# Designing a minibinder for a Synechococcales nucleotidyltransferase domain

The target is a nucleotidyltransferase domain-containing protein from Synechococcales, and the sequence shown may be just one domain of it.

Target sequence: MPVRSLTQSVLRWPSPEQVLAEAQAWALEQRSRHPSLLQVGVFGSYGRGTAAVGSDLDLLLIDAAATGPQHLRLRQWPLEQLPLSCDALVLTPAEYHDLLASGSRMALELQRDLRWFGPTALRPPGDAPR

Starting 90-residue minibinder: MSPEERARKRERFRELWRRWQALIEALQAGRDPERLIRQLAEVTIEMVRIAREVPADGKVSRRAGALIRFFRRAGALSIYEALLRVARGQ

Predicted complex (target, then binder):
Amino acid sequence: MPVRSLTQSVLRWPSPEQVLAEAQAWALEQRSRHPSLLQVGVFGSYGRGTAAVGSDLDLLLIDAAATGPQHLRLRQWPLEQLPLSCDALVLTPAEYHDLLASGSRMALELQRDLRWFGPTALRPPGDAPR
Amino acid sequence: MSPEERARKRERFRELWRRWQALIEALQAGRDPERLIRQLAEVTIEMVRIAREVPADGKVSRRAGALIRFFRRAGALSIYEALLRVARGQ
Repeated sequence: MPVRSLTQSVLRWPSPEQVLAEAQAWALEQRSRHPSLLQVGVFGSYGRGTAAVGSDLDLLLIDAAATGPQHLRLRQWPLEQLPLSCDALVLTPAEYHDLLASGSRMALELQRDLRWFGPTALRPPGDAPR
Repeated sequence: MSPEERARKRERFRELWRRWQALIEALQAGRDPERLIRQLAEVTIEMVRIAREVPADGKVSRRAGALIRFFRRAGALSIYEALLRVARGQ
């Protein structure tokens, strides 16, 4: 391996595959510790498969116990353990279903991009009742 | 800090973020690694300073934190420790 190639392997933006594997592992760990966390999914560029250098990680957490404003919900989760800057949205199941039914820009984004990590009891966004 | 000053700092941060992305892409393409690593560290230092100045901005704060952790994960520990001092105002 050339010297420049070895230096580059030390300072590399993580591949989308590595990011998604780490996010899935994080999600499974959080679900094992917190029974109210029903599912975690990825959306945005990582959900679409278009992530590039500098892309943020967009996660959706479905937490049956979630209350209060988003900034307080986010502080309850160790998002700093993730390999990238993470923009997370934390919703109760009812809020998730209401969001999908709303026709908002976020609802359309989730319908296009959202992929769940691991087993889920939640309806996929494309299967949400209308 | 005034809303106008805050907006200018956010825009500067976005500019530096784009430069950071370009630098890491150039480094991965096998270009002048010594110079590019120095420039990458300098850009990151400035971004961490801005994050201290607009601490309520969640995206700026999260991105700055992720960059600090990037150098830690890469084993670039002297750069990482320098960034921590900047984040602390030292």

The site consists mostly of target loops. The stretch around L11, R12 and W13 offers nonpolar surface and backbone groups, as do V53 and G54, while D56, E80 and the strand residue D87 supply negative charge. The binder meets this site mainly with helices 1 and 3.

Every structure and every effect on binding described here comes from computation, not experiment. Each mutant is made from the running best, initially the starting design, and compared with it. All replacements are in the binder.

## Mutant 1

What does Q21H do in helix 1?

Prediction: It weakens binding greatly. Q21 hydrogen-bonds to the backbone of target V53 and rests against V53 and G54. Histidine still touches both and reaches target W13, but loses the hydrogen bond, perhaps because its ring cannot match glutamine's geometry.

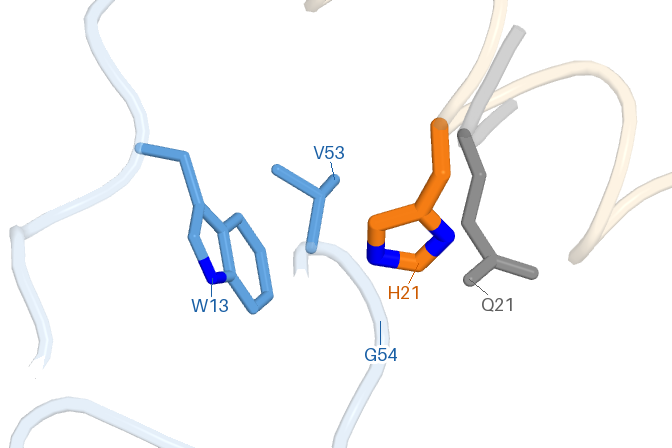
Q21H beside target W13, V53 and G54, with the old side chain gray, the new one orange and target residues blue. Throughout, dashed lines are the polar contacts of just the one model drawn; the discussion ignores those that don't recur across predictions.

## Mutant 2

How do E25R in helix 1 and F70S in helix 3 fare together?

Prediction: The pair comes out far behind. E25 lies against target V53, and F70 against target L11 and R12, but neither replacement keeps a lasting contact. Binder Q28 also loses its hold on target R12 and W13. Removing the aromatic ring plausibly costs packing, though either change could be responsible.

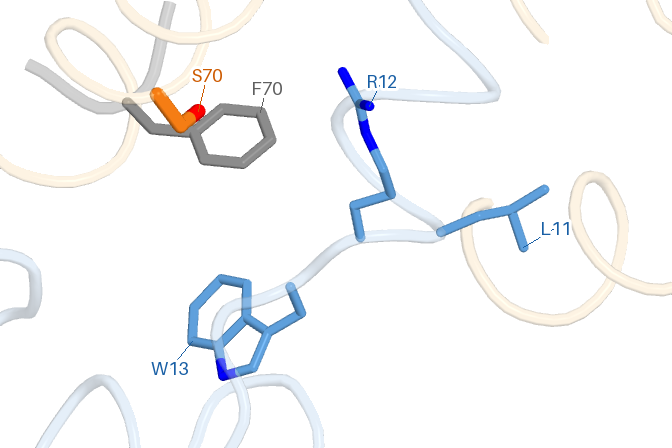
F70S with target L11, R12 and W13.

## Mutant 3

What follows from I24M in helix 1?

Prediction: Binding strengthens, and M24 joins the running best. Isoleucine touches only target V53, whereas methionine also reaches L11 and R12, and binder F70 gains contact with target W13. A long, flexible side chain seems well suited to spanning these loops.

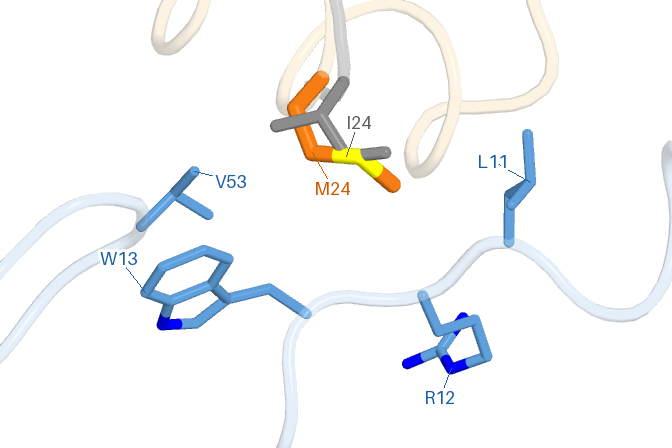
I24M among target L11, R12, W13 and V53.

## Mutant 4

Does E34Q in helix 2 change anything?

Prediction: Binding stays about the same, and E34 is retained. In the running best, E34 forms a salt bridge with target R4. Neutral glutamine gives up that contact, which suggests the charge pair contributes little.

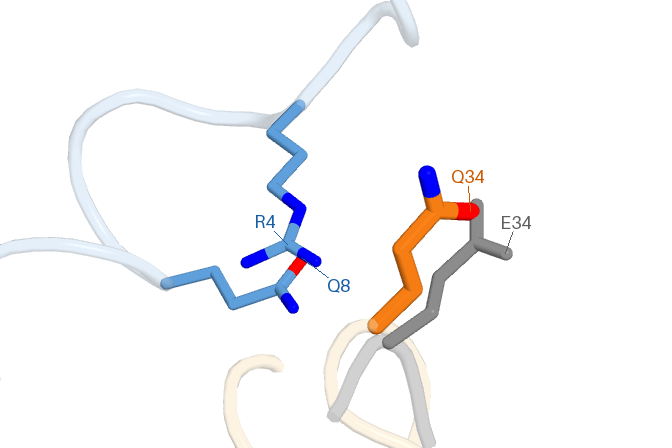
E34Q near target R4 and Q8.

## Mutant 5

What about E34D at the same position?

Prediction: This mutant comes out roughly level and is not adopted. Aspartate keeps the charge but is shorter, and it too loses target R4. That contact again looks dispensable.

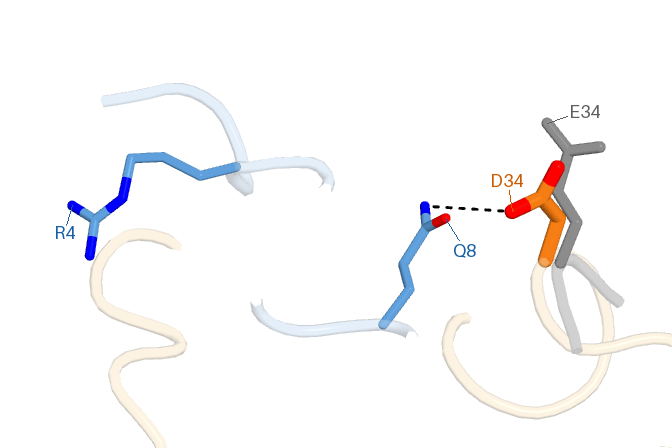
E34D near target R4 and Q8.

## Mutant 6

What happens with K59R and R69Q, both in helix 3?

Prediction: Binding weakens sharply. K59 forms salt bridges with target D56 and D87, while R69 lies against target E80 and hydrogen-bonds to its backbone. Neither replacement engages the target consistently. Positive charge alone does not preserve the bridges at 59, though the two effects cannot be separated.

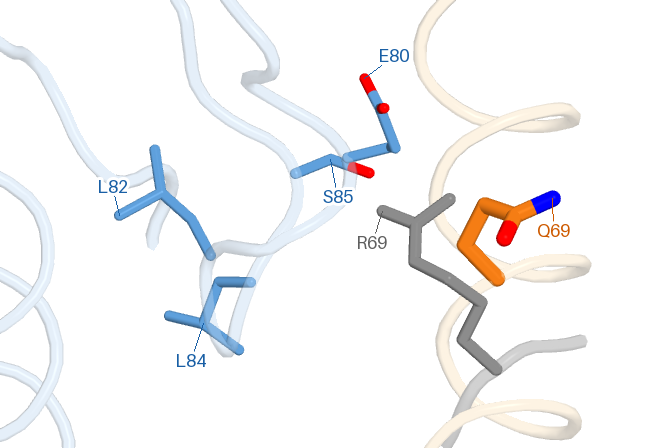
R69Q with target E80, L82, L84 and S85.

## Mutant 7

How does P33N in helix 2 combine with R63L in helix 3?

Prediction: The mutant falls far behind, with no reliable binding arrangement. In the running best, P33 touches target Q8 and R63 pairs with target D56. Leucine cannot form that salt bridge, but there are no dependable new contacts to show which replacement matters.

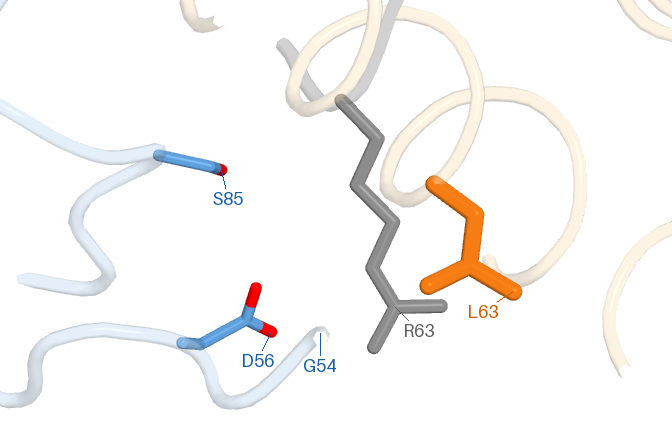
R63L near target G54, D56 and S85.

## Mutant 8

What is the effect of R14N with M24F, both in helix 1?

Prediction: Binding is much weaker. Position 14 has no persistent target contact before or after. F24 keeps methionine's partners and adds target W13, but binder Q21 loses its hydrogen bond and packing with target V53. The rigid ring may crowd its neighbour, although an indirect effect of R14N remains possible.

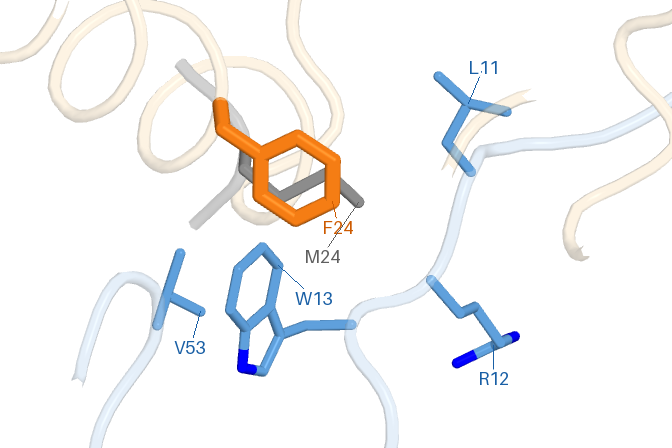
M24F among target L11, R12, W13 and V53.

## Mutant 9

How does Q21H in helix 1 fare alongside A74Y in helix 3?

Prediction: The pair comes out far behind and cannot be placed on the target with confidence. In the running best, Q21 bonds to the backbone of target V53, and A74 grazes target V10 and L11. Q21H alone already carries a large predicted penalty, so this says little about tyrosine.

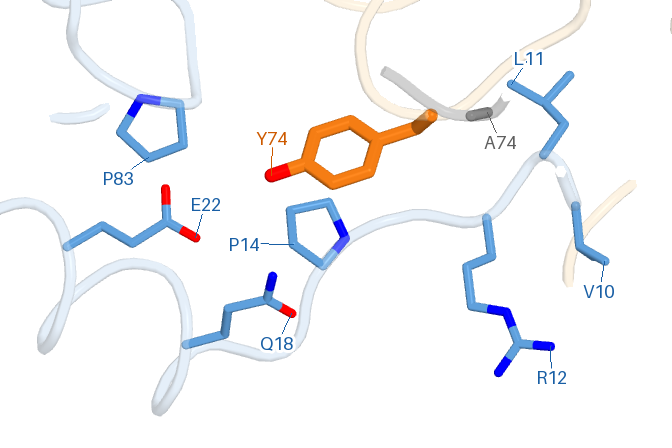
A74Y with target V10, L11, R12, P14, Q18, E22 and P83.

## Mutant 10

What does I37V do in helix 2?

Prediction: Binding is essentially unchanged, and I37 stays. Both branched side chains touch target L11, so isoleucine's extra carbon appears unnecessary.

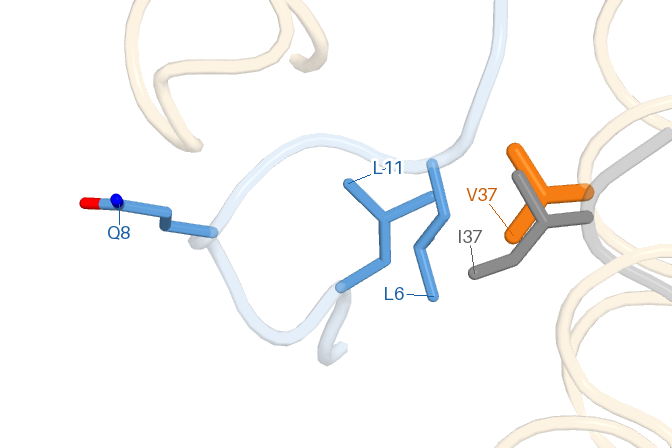
I37V near target L6, Q8 and L11.

## Mutant 11

What comes of K59L and R62V in helix 3?

Prediction: Together they weaken binding greatly. K59's salt bridges to target D56 and D87 disappear, as does R62's to D87. Leucine finds no stable partner, and valine only brushes target S85. Making both positions nonpolar probably leaves this acidic patch poorly matched.

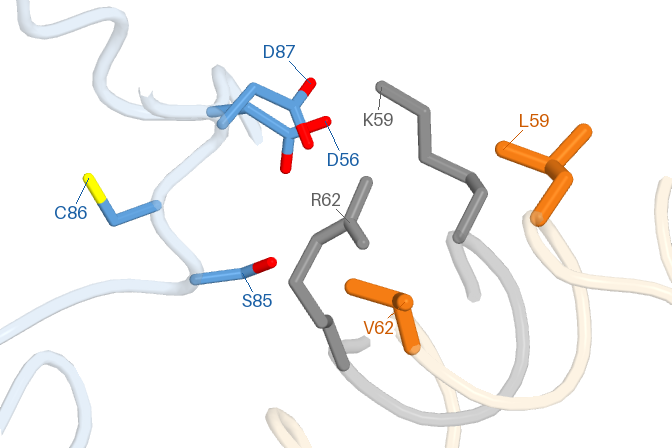
R62V and K59L with target D56, S85, C86 and D87.

## Mutant 12

How do Q28I in helix 1 and R69H in helix 3 perform?

Prediction: They land far behind, without a trustworthy model of the complex. Q28 and R69 hydrogen-bond to the backbones of target W13 and E80, respectively. Isoleucine has no polar group and histidine lacks arginine's reach, so either could plausibly remove an anchor.

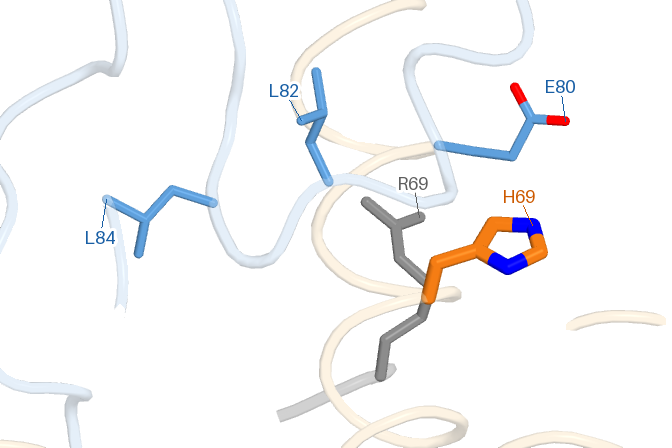
R69H near target E80, L82 and L84.

## Mutant 13

What results from L27Y in helix 1 with A74Q in helix 3?

Prediction: The mutant comes out ahead, and both replacements enter the running best. Tyrosine keeps leucine's contact with target L11. Where alanine only skims target V10 and L11, glutamine settles against L11 and hydrogen-bonds to the R12 backbone. That bond may help, but neither replacement is tested alone.

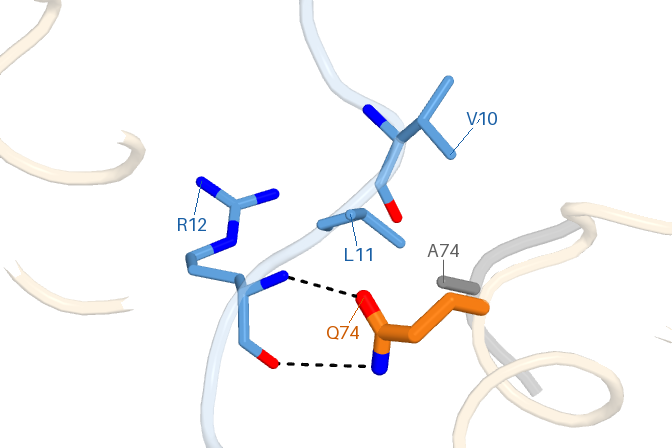
A74Q beside target V10, L11 and R12.

## Mutant 14

What do W17Y in helix 1 and A66G in helix 3 do?

Prediction: They strengthen binding, and both are carried forward. Like tryptophan, Y17 rests on target G54 and bonds to its backbone. G66 gives up most of alanine's contact with target L84 and S85. Meanwhile, binder R69 gains hydrogen bonds to the backbones of target L82 and L84, and binder F70 reaches target P14. The smaller residues may let helix 3 sit closer, though the credit cannot be divided.

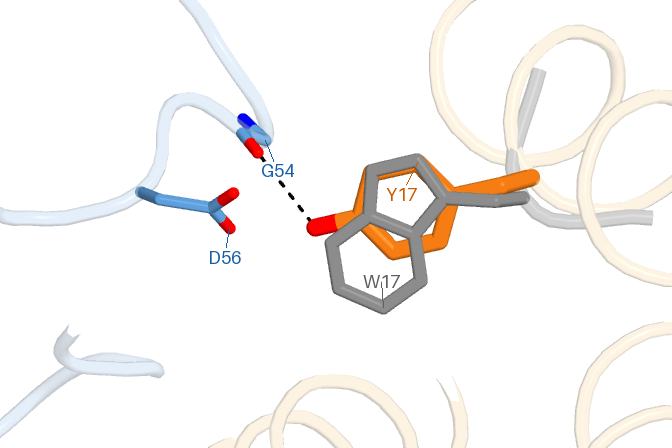
W17Y beside target G54 and D56.

## Mutant 15

How does F71R in helix 3 compare?

Prediction: It comes out behind. Phenylalanine lies against target L11, which arginine scarcely reaches. A charged side chain is probably a poor substitute for a ring beside this leucine.

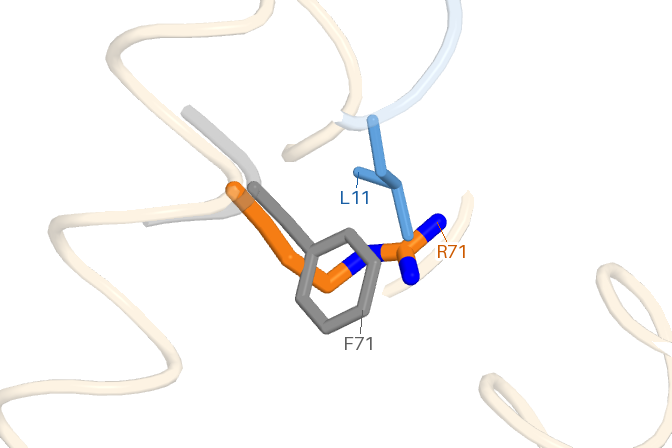
F71R beside target L11.

## Mutant 16

What happens when Y17W and Q74A restore two starting residues?

Prediction: Binding weakens. W17 touches target G54 but here lacks tyrosine's backbone hydrogen bond. A74 loses glutamine's bond to target R12 and only grazes S9 and L11, while binder F70 trades target P14 for L11. At least one of Y17 and Q74 therefore seems to contribute.

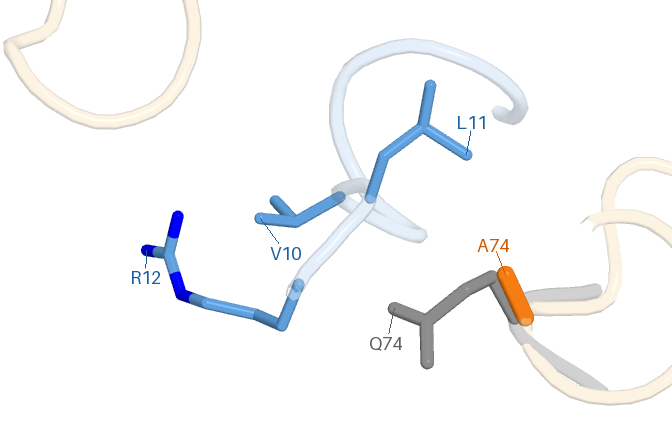
Q74A beside target V10, L11 and R12.

## Mutant 17

What is the effect of R62A in helix 3?

Prediction: Binding holds about level, and the running best keeps R62. Alanine loses the salt bridge to target D87 and only lightly touches S85 and C86. The bridge appears expendable, perhaps because binder K59 also pairs with D87. This casts suspicion on K59L in mutant 11, although valine at 62 could carry its own cost.

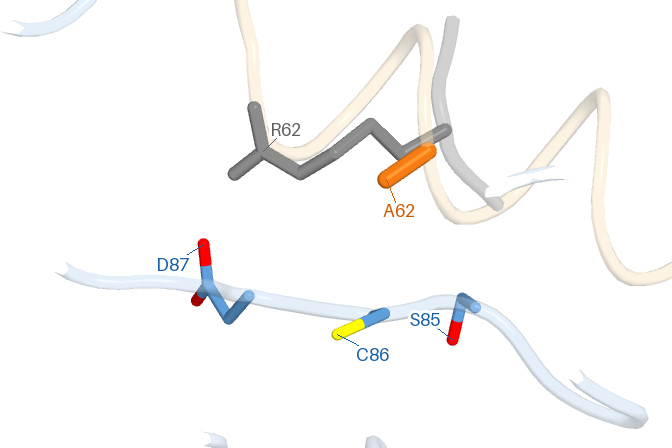
R62A near target S85, C86 and D87.

## Mutant 18

How do Q21L in helix 1 and R62Y in helix 3 fare?

Prediction: The mutant trails by a wide margin. L21 touches target V53 but cannot make glutamine's hydrogen bond. Y62 exchanges the bridge to target D87 for contact with target L74 and L79 and a backbone hydrogen bond to S85. Binder Y17, E25 and K59 also lose contacts with target G54, V53 and D56, respectively. The missing Q21 bond echoes mutant 1, but the bulky tyrosine may share the blame.

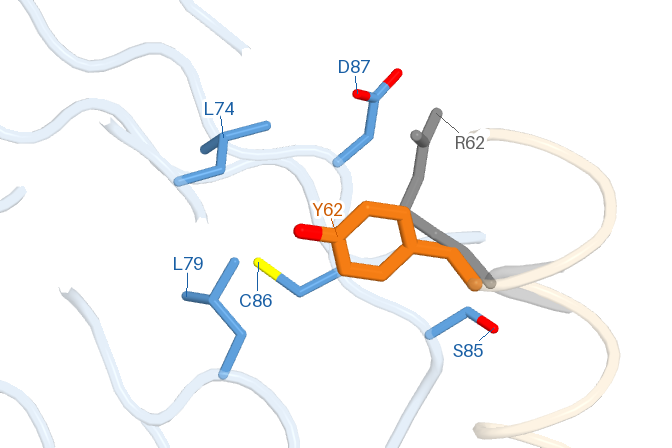
R62Y with target L74, L79, S85, C86 and D87.

## Mutant 19

What follows from M24F with Y27V in helix 1?

Prediction: The pair weakens binding. F24 again adds target W13 to methionine's contacts. In the running best, Y27 now hydrogen-bonds to the backbones of target S9 and L11, whereas valine keeps only the packing with L11. Binder R69 also loses its bonds to target L82 and L84. Lost hydrogen bonds may outweigh the added aromatic contact.

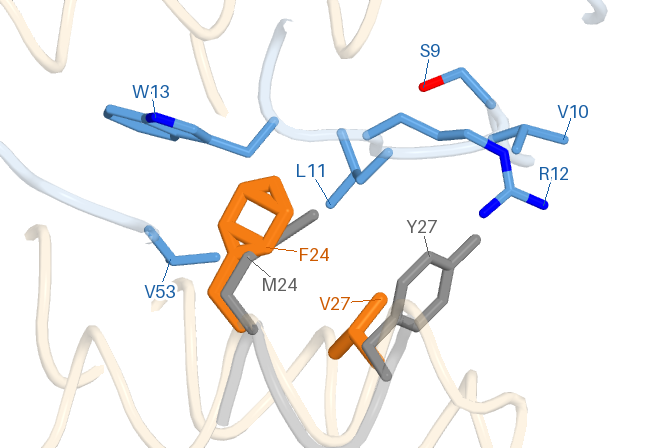
M24F and Y27V with target S9, V10, L11, R12, W13 and V53.

## The overall best design

Mutant 14 is the overall best, carrying W17Y, I24M, L27Y, A66G and A74Q. It comes out far ahead of the starting design in the prediction, and its interface is modelled with confidence.

Final sequence: MSPEERARKRERFRELYRRWQALMEAYQAGRDPERLIRQLAEVTIEMVRIAREVPADGKVSRRAGGLIRFFRRQGALSIYEALLRVARGQ

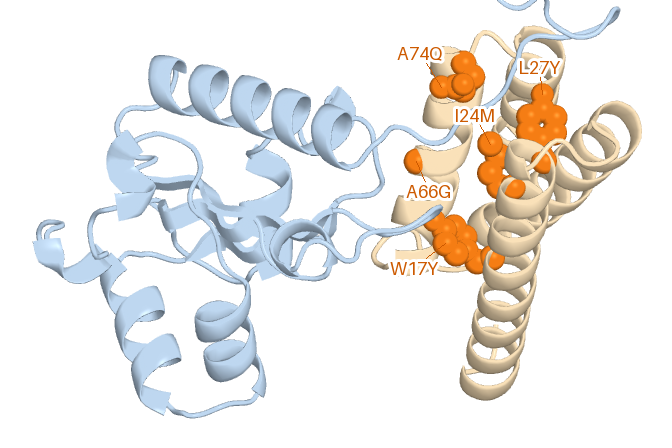
The whole final complex, with the target pale blue, the binder pale orange and side chains that differ from the start as orange spheres.

## What this target wants from a binder

The predictions favor nonpolar packing around target L11 to P14, supplied by flexible M24 and aromatic W20, F70 and F71 on the binder. They also favor polar side chains that reach the target's loop backbones: Y17 to G54, Q21 to V53, Y27 to S9 and L11, Q28 to W13, and Q74 to R12.

Along helix 3, the favored design uses positive charge. Binder K59 pairs with target D56 and D87, R63 with D56, and R73 with E22, while R69 bonds to the backbones of target E80, L82 and L84. A small residue at binder position 66 may make room for this approach.

Binder positions 34, 37 and 62 look more tolerant, at least of the single replacements tried. The predictions argue most directly against Q21H and F71R. Phenylalanine at 24 and replacements of Q28, K59, R63, R69 or F70 also merit caution, though each appears only in pairs. Overall, extra contacts do not appear to pay when backbone hydrogen bonds are lost along with them.